# Shaping a minibinder for a CinA domain

The starting design is an 89-residue helical minibinder. Its first helix lies along a largely hydrophobic face of the target, a CinA C-terminal domain-containing protein from Porphyromonas macacae, while its third helix meets charged residues alongside.

Target sequence: MKYGLKIGTAESCTGGMIGNMLASIAGASRYYAGSIVSYSEDVKQSILGVHEDTLARYTAVSSQVAEEMAKGVFKLLRTDVAISTTGYAGPSGGTEVNPVGTVYSTIGLNGKLYTYRLSFTGSRQHIIEETTIFILRKIIEIIRNQLKQSAQ

Starting binder: EEEEEEEEEERLERFLEILARVYIRFLERMIERFFRESDDGDDDISELDLAGRLAGDGTDPDDILDMLEAVWERIYRRQRRAEEEARRR

Predicted starting complex, target first:
């Protein structure tokens, strides 16, 4: 409560990259609670609590699954901030509606969920890197905007 | 009530600095992996060092983000050119 914010992640296509970067600074345990790398649908359901109906209705690469993954982080890790990623990093896979390079990500902060559909090109590694950078920037932007509103 | 708002602002400001440092660390690792010991890599590392110092000094987060975005775009353009050259052989 009076300590700093805590953050956790639920990652699929990013394979733990976001958690790895969050852990990369000395003293990370003060702000980083952990990550669930839910690469399979079974782990999304059994660990993160993503509903079977949601997966069946919208598939794993969807805003709805990204949001339920983030809710799972809040429930399991009891953090102030949650991040989720699910998408097609390639080089194979994808669908007509969600081609390779599509990533859905949810940032949960202050009781709100901010969900984004990202579209990147390039190699698998590049798509994962672009996703990581986008999320870091977006969290900073969200918090900065809250601080500006408080100052008003 | 006012004290609680000030504590929350301090928590958010500390978290912003943490995220900036994570972003800086990510860019440093990319430079080390792909561009270390080049003139471009050395310049980017120097700019990230400056960004880290400014983040610790309470510099406007918008200015820090601008610096980091510029580094990221330089890294991205270099990676894209290298991938295109590899495809052409």
């Amino acid at each position: 409560m009076k300590y700093g914010l805590k953050i956790g992640t639920a990652e699929s296509c990013t394979g733990g990259m976001i958690g790895n970067m969050l852990a990369s600074i000395a003293g990370a345990s003060r702000y980083y609670a952990g990550s669930i790398v839910s690469y399979s649908e079974d782990v999304k359901q059994s660990i993160l609590g993503v509903h079977e109906d949601t997966l069946a209705r919208y598939t794993a690469v969807s805003s709805q699954v990204a949001e339920e993954m983030a809710k799972g982080v809040f429930k399991l890790l009891r953090t102030d901030v949650a991040i989720s990623t699910t998408g097609y990093a390639g080089p194979s896979g994808g669908t007509e509606v969600n081609p390779v390079g599509t990533v859905y990500s949810t940032i949960g902060l202050n009781g709100k969920l901010y969900t984004y559909r990202l579209s990147f090109t390039g190699s698998r590694q590049h798509i994962i890197e672009e996703t990581t950078i986008f999320i870091l920037r977006k969290i900073i932007e969200i918090i900065r905007n809250q601080l500006k509103q408080s100052a008003q | 009530e006012e004290e609680e708002e000030e504590e929350e602002e301090e928590r958010l400001e500390r978290f912003l600095e943490i995220l900036a440092r994570v972003y800086i660390r990510f860019l440093e690792r990319m430079i080390e992996r792909f561009f270390r010991e080049s003139d471009d890599g050395d310049d980017d590392i120097s700019e990230l060092d400056l960004a880290g110092r400014l983040a610790g000094d309470g510099t406007d987060p918008d200015d820090i983000l601008d610096m980091l975005e510029a580094v990221w775009e330089r890294i991205y353009r270099r990676q894209r050119r290298a991938e295109e050259e590899a495809r052409r052989r």

Every structure and binding effect described here is computed, not measured. Each variant is compared with the baseline, the best design so far, and only improvements carry forward. Changes are always in the binder, and target residues are marked as such.

## 1. E8D+F15Y+Y23N

E8 grazes target N110, F15 rests on target L5, I7, V81 and I143, and Y23 covers target I133 and L136. How does a more polar set fare?

Prediction: Binding is greatly impaired, and the model finds no reliable placement for the binder. Adding a hydroxyl at 15 and removing the ring at 23 may both disrupt hydrophobic packing.

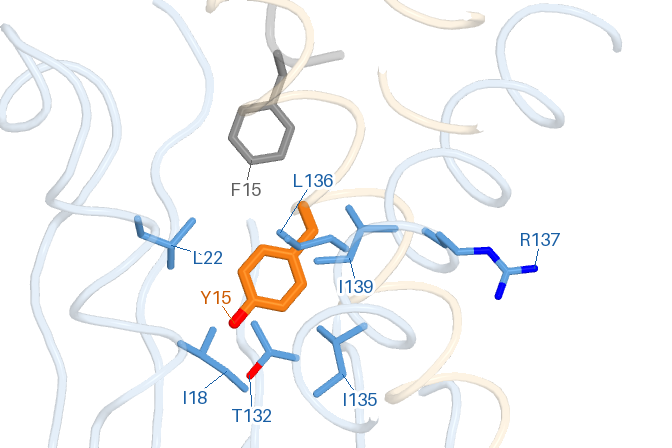
F15Y overlaid on the earlier pose near target L22, L136 and I139, with the old side chain gray, the new orange and target residues blue. These views use one predicted model apiece and draw its polar contacts as dashes; only those that persist from model to model count as bonds in the text.

## 2. E1M+E9R+F26M

E1 makes no lasting contact, E9 lies against target L147 and S150, and F26 touches target M21, E129, T132 and I133. What follows from replacing two acids and a ring?

Prediction: The trio improves binding and becomes the baseline. M26 keeps the ring's partners and adds target M17, perhaps through its flexibility. R9 makes only light contact and M1 none, but no change is tested alone.

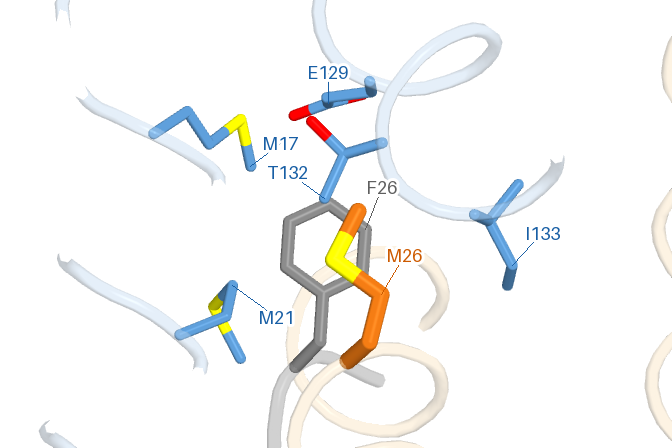
F26M with target M17, M21, E129, T132 and I133.

## 3. E13R+R25Y

E13 touches target L147. R25 lies on target M21 and I25 and hydrogen-bonds to the backbone of target S24. What happens when both are replaced?

Prediction: Binding improves, and both changes join the baseline. Y25 sits against target S24, while R13 only brushes target L147. Binder L16 gains target L147 and V22 gains target I25, so the helix may seat better, although M26 loses contacts.

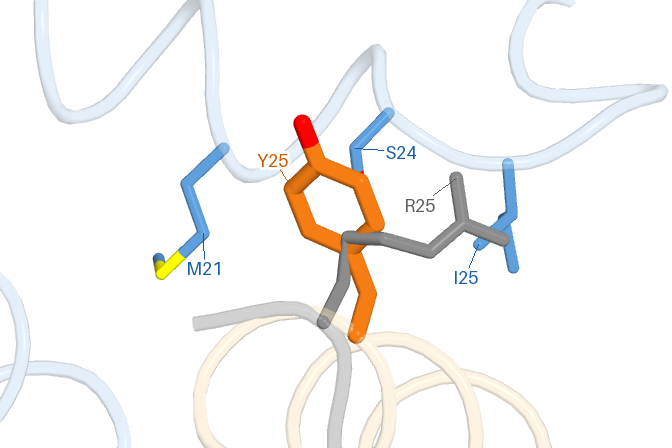
R25Y with target M21, S24 and I25.

## 4. R9M+L65R+Q79E

R9 touches target L147 and S150, L65 leans on target I140 and R144, and Q79 skims target H126. Does rearranging the charges help?

Prediction: These changes severely impair binding, and the pose shifts. M9 keeps its partners, but R65 and E79 have none. Replacing leucine with a positive charge near target R144 is a plausible cause.

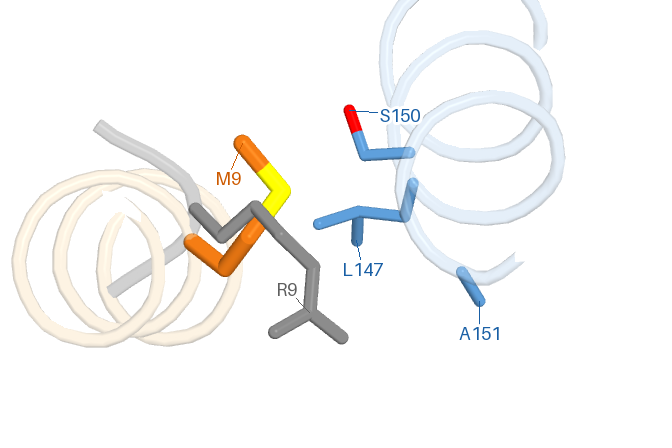
R9M with target L147, S150 and A151.

## 5. E8G+F15V+M30S

F15 fills the patch formed by target L5, I7, V81 and I143. E8 grazes target L5 and N110, and M30 grazes target I133. Will smaller residues serve?

Prediction: Binding is impaired. V15 reaches only target L5 and I143, probably leaving the patch underfilled. G8 and S30 lose their light contacts.

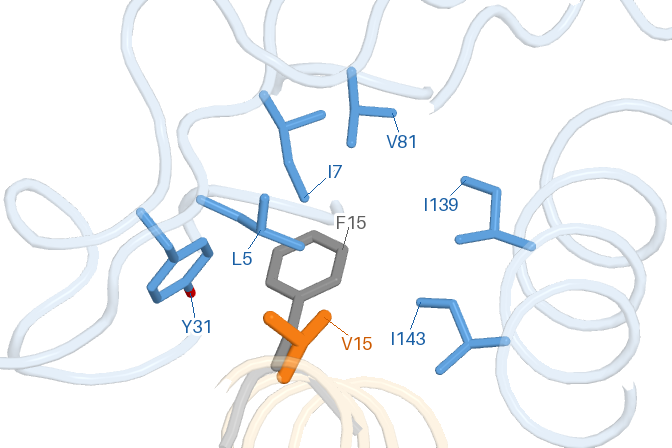
F15V with target L5, I7, V81 and I143.

## 6. E10L+L19A+E69P

E10 has no steady partner, L19 nestles against target L136, I139 and I140, and E69 forms a salt bridge with target R137. How do three nonpolar replacements do?

Prediction: The variant greatly impairs binding. A19 retains only target I140, the salt bridge disappears, and L10 gains nothing. Either loss could matter, and proline may also distort the third helix.

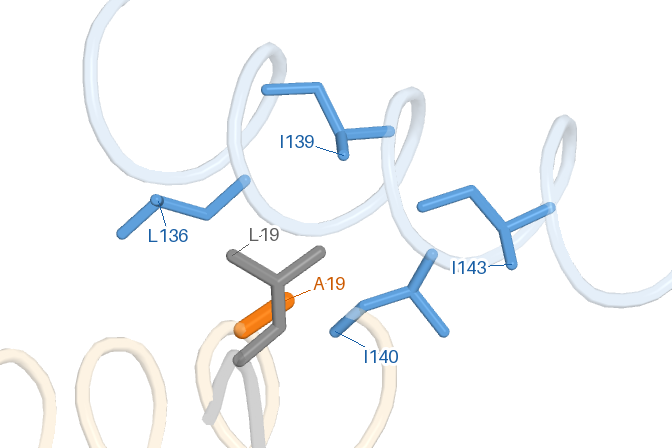
L19A with target L136, I139, I140 and I143.

## 7. L12M+A20K

L12 rests on target I143 and L147, while A20 makes no lasting contact. What do longer side chains bring?

Prediction: They sharply impair binding. M12 keeps both partners and adds target Q146, but K20 lands near target R144. Repulsion between those positive charges is the likelier problem.

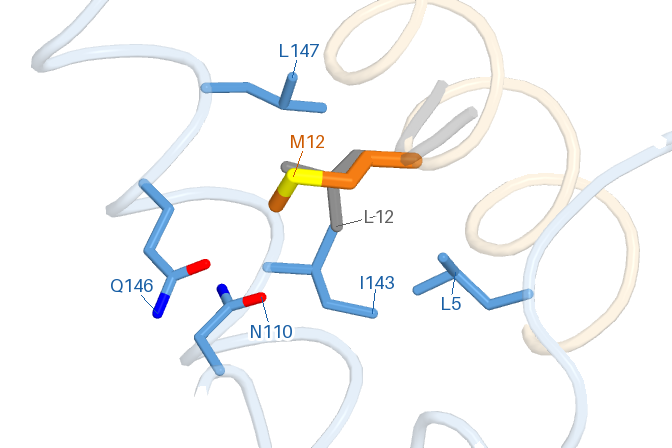
L12M with target I143, Q146 and L147.

## 8. V22N+F34G+L65A

V22 touches target M21, I25 and L136, F34 skims target E129, and L65 meets target I140 and R144. What comes of reducing their hydrophobic surface?

Prediction: Binding is heavily impaired. N22 trades target L136 for L22, A65 loses target I140, and G34 touches nothing. Poorer coverage of the target's hydrophobic face may be responsible.

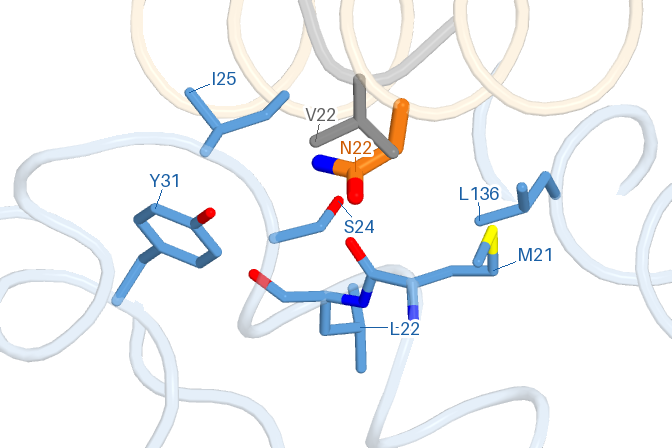
V22N with target M21, L22, I25 and L136.

## 9. E10Q+E69K

E10 has no steady partner, and E69 pairs with target R137. How does the interface respond without these acids?

Prediction: The pair greatly impairs binding. K69 touches target I133 but cannot form the salt bridge, while Q10 remains unengaged. Charge reversal near target R137 is the likely cause.

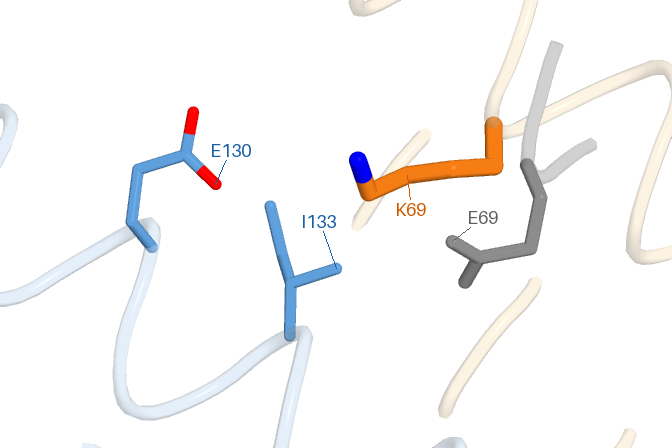
E69K with target E130 and I133, the old binder overlaid on the new pose.

## 10. R13E+I18V+W72Y

R13 brushes target L147, I18 touches target Y31, and W72 lies against target R137. What do an acid and two smaller side chains do?

Prediction: Together they impair binding severely. E13 and V18 touch the same partners, while Y72 moves to target E130 and I133, hydrogen-bonding to E130. Losing tryptophan's broad contact with arginine may hurt, as may undoing E13R.

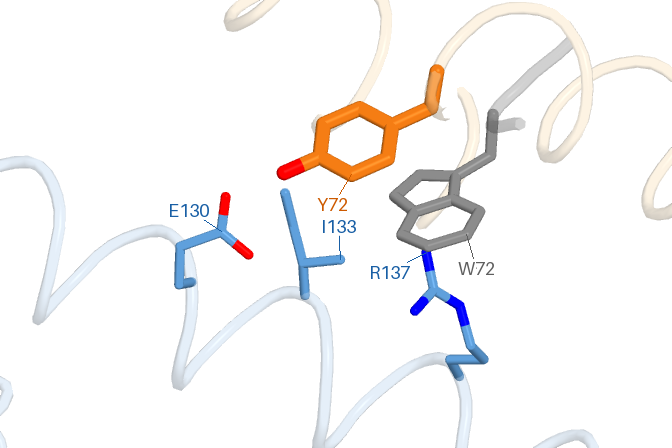
W72Y with target E130, I133 and R137.

## 11. R14G+I18L

R14 grazes target Y3, and I18 touches target Y31. How much do these side chains matter?

Prediction: Binding is essentially unchanged, so the baseline stays. L18 still meets target Y31, and the light contact lost at 14 appears dispensable.

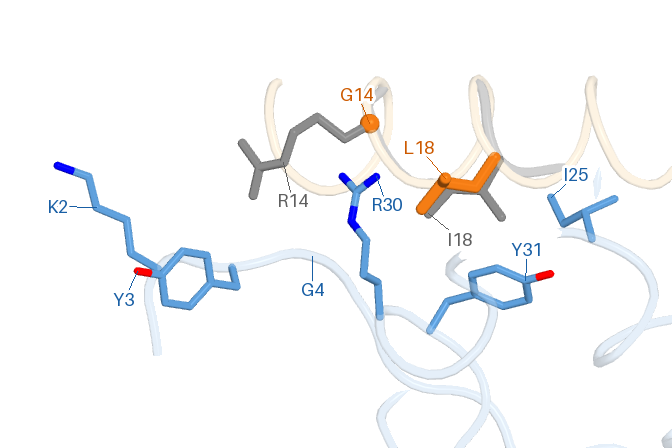
R14G+I18L with target Y3, R30 and Y31.

## 12. R9P+E10Q

R9 lies on target L147 and S150, beside the unengaged E10. What does a proline do here?

Prediction: The changes leave binding about level. P9 touches the same partners lightly, and Q10 has none, suggesting a forgiving stretch. This also points to E69K as the trouble in variant 9.

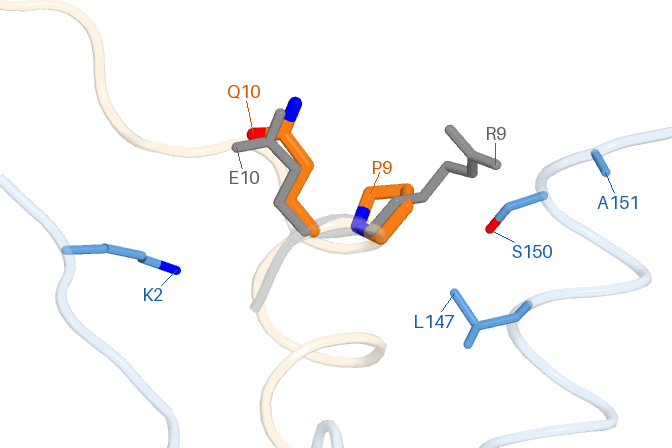
R9P+E10Q with target L147, S150 and A151.

## 13. R13I+Y23M+Q79E

Y23 spans target I133, L136, R137 and I140, and hydrogen-bonds to R137. R13 brushes target L147, and Q79 skims target H126. Can methionine stand in for this ring?

Prediction: Binding is greatly impaired. M23 keeps only target L136 and R137, without the hydrogen bond, while I13 and E79 keep their partners. Reduced coverage at 23 is a reasonable suspect.

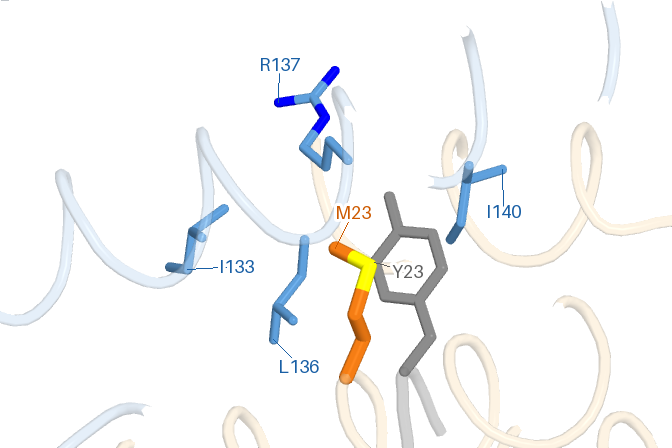
Y23M with target I133, L136, R137 and I140.

## 14. R11I+I18D+V22I

R11 touches target Y3 and L5, hydrogen-bonds to the Y3 backbone and pairs with target D80. I18 meets target Y31, and V22 meets target M21, I25 and L136. How does relocating polar and nonpolar groups work out?

Prediction: Binding barely moves. I11 gives up the polar bonds and lies on target K2, G4 and L5. D18 forms a salt bridge with target R30, and I22 adds target L22 and Y31. Gains and losses may cancel.

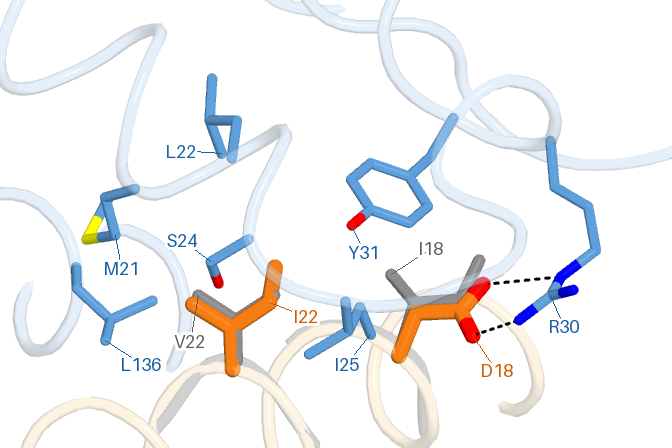
I18D+V22I with target L22, R30, Y31 and L136.

## 15. R9I+V22H+Y23F

R9 touches target L147 and S150, V22 sits among target M21, I25 and L136, and Y23 hydrogen-bonds to target R137. What if one ring is added and another loses its hydroxyl?

Prediction: Binding stays much the same. I9 keeps its partners. H22, unlike N22, retains target L136, and it hydrogen-bonds to target Y31 and the M21 backbone. F23 preserves all of tyrosine's packing, suggesting that the ring matters more than the hydroxyl.

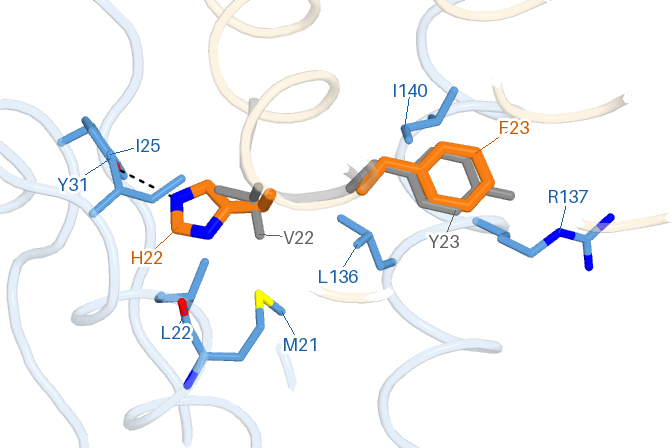
V22H+Y23F with target M21, Y31, L136 and R137.

## 16. R11I+Y23L+D66K

R11 bonds to target Y3 and D80, Y23 spans target I133, L136, R137 and I140, and D66 pairs with target R144. What is the effect of replacing all three?

Prediction: This set sharply impairs binding. I11 touches target G4 and L5, L23 keeps only target I133, and K66 loses the salt bridge. Since variant 14 tolerates R11I, the other two changes are likelier causes.

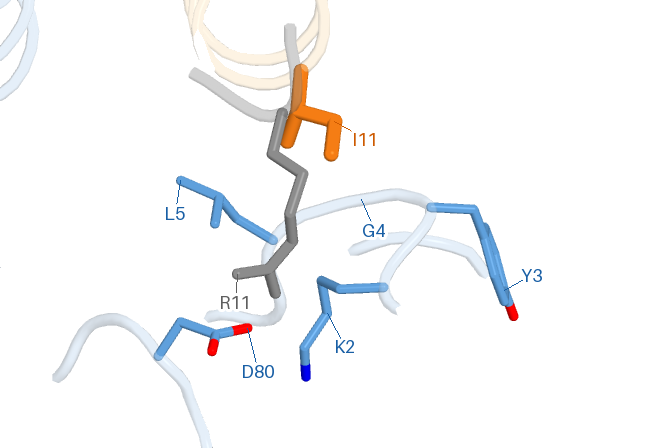
R11I with target Y3, G4, L5 and D80.

## 17. R9V+R33Y+F34I

R9 touches target L147 and S150. R33 forms a salt bridge with target E129, which F34 skims. How much do these ends of the interface contribute?

Prediction: There is no clear change in binding. V9 keeps target L147, while Y33 and I34 make no lasting contact. This peripheral salt bridge seems expendable, perhaps because water competes for its charges.

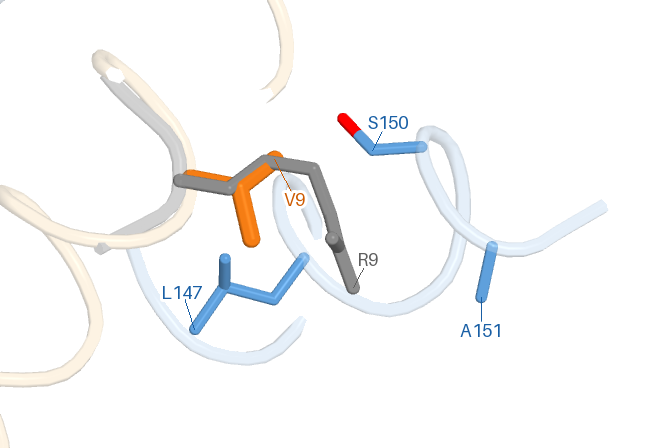
R9V with target L147, S150 and A151.

## 18. F15L+A20K

F15 covers target L5, I7, V81 and I143, and A20 has no steady partner. How do leucine and lysine compare?

Prediction: The pair impairs binding. Like valine, L15 misses target I7 and V81, and K20 again approaches target R144. Underfilling and repulsion may both contribute.

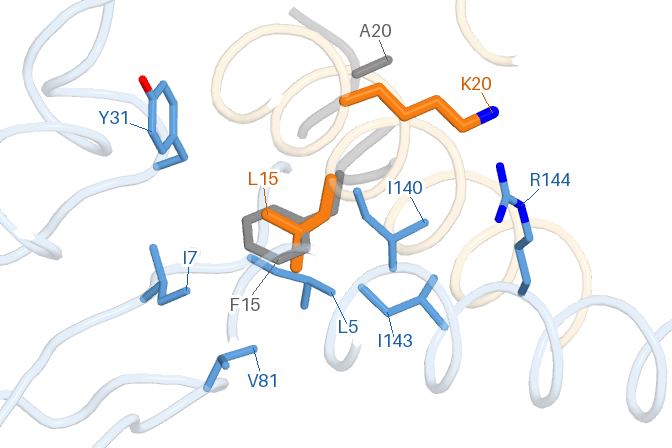
F15L+A20K with target I7, V81, I143 and R144.

## What the predictions favor

The best design is variant 3, carrying E1M+E9R+E13R+R25Y+F26M. It is predicted to improve binding greatly over the start, with a confidently modelled interface.

Final binder: MEEEEEEERERLRRFLEILARVYIYMLERMIERFFRESDDGDDDISELDLAGRLAGDGTDPDDILDMLEAVWERIYRRQRRAEEEARRR

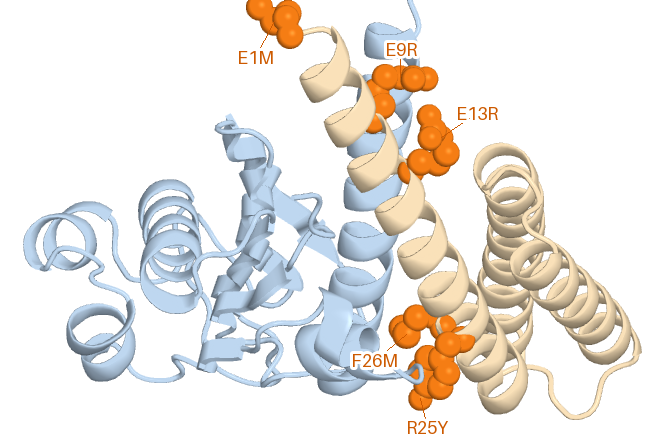
The final complex, with the target pale blue, the binder pale orange and changed side chains as orange spheres.

Because changes come in groups, individual roles are inferred. The predictions favor a hydrophobic stripe along the binder's first helix: phenylalanine at 15 reaching target I7 and V81, leucines at 12, 16 and 19, a residue at 22 that reaches target L136, and an aromatic ring at 23. R13, Y25 and M26 belong to the improving combinations, whereas positions 9, 11, 14, 18 and 33 appear more adaptable.

On the third helix, the predictions favor acids at 62, 66 and 69 facing target R144 and R137, supported by L65 and W72. They disfavor shrinking 15 or 19, removing the ring at 23, and placing positive charges at 20, 65, 66 or 69 near those target arginines.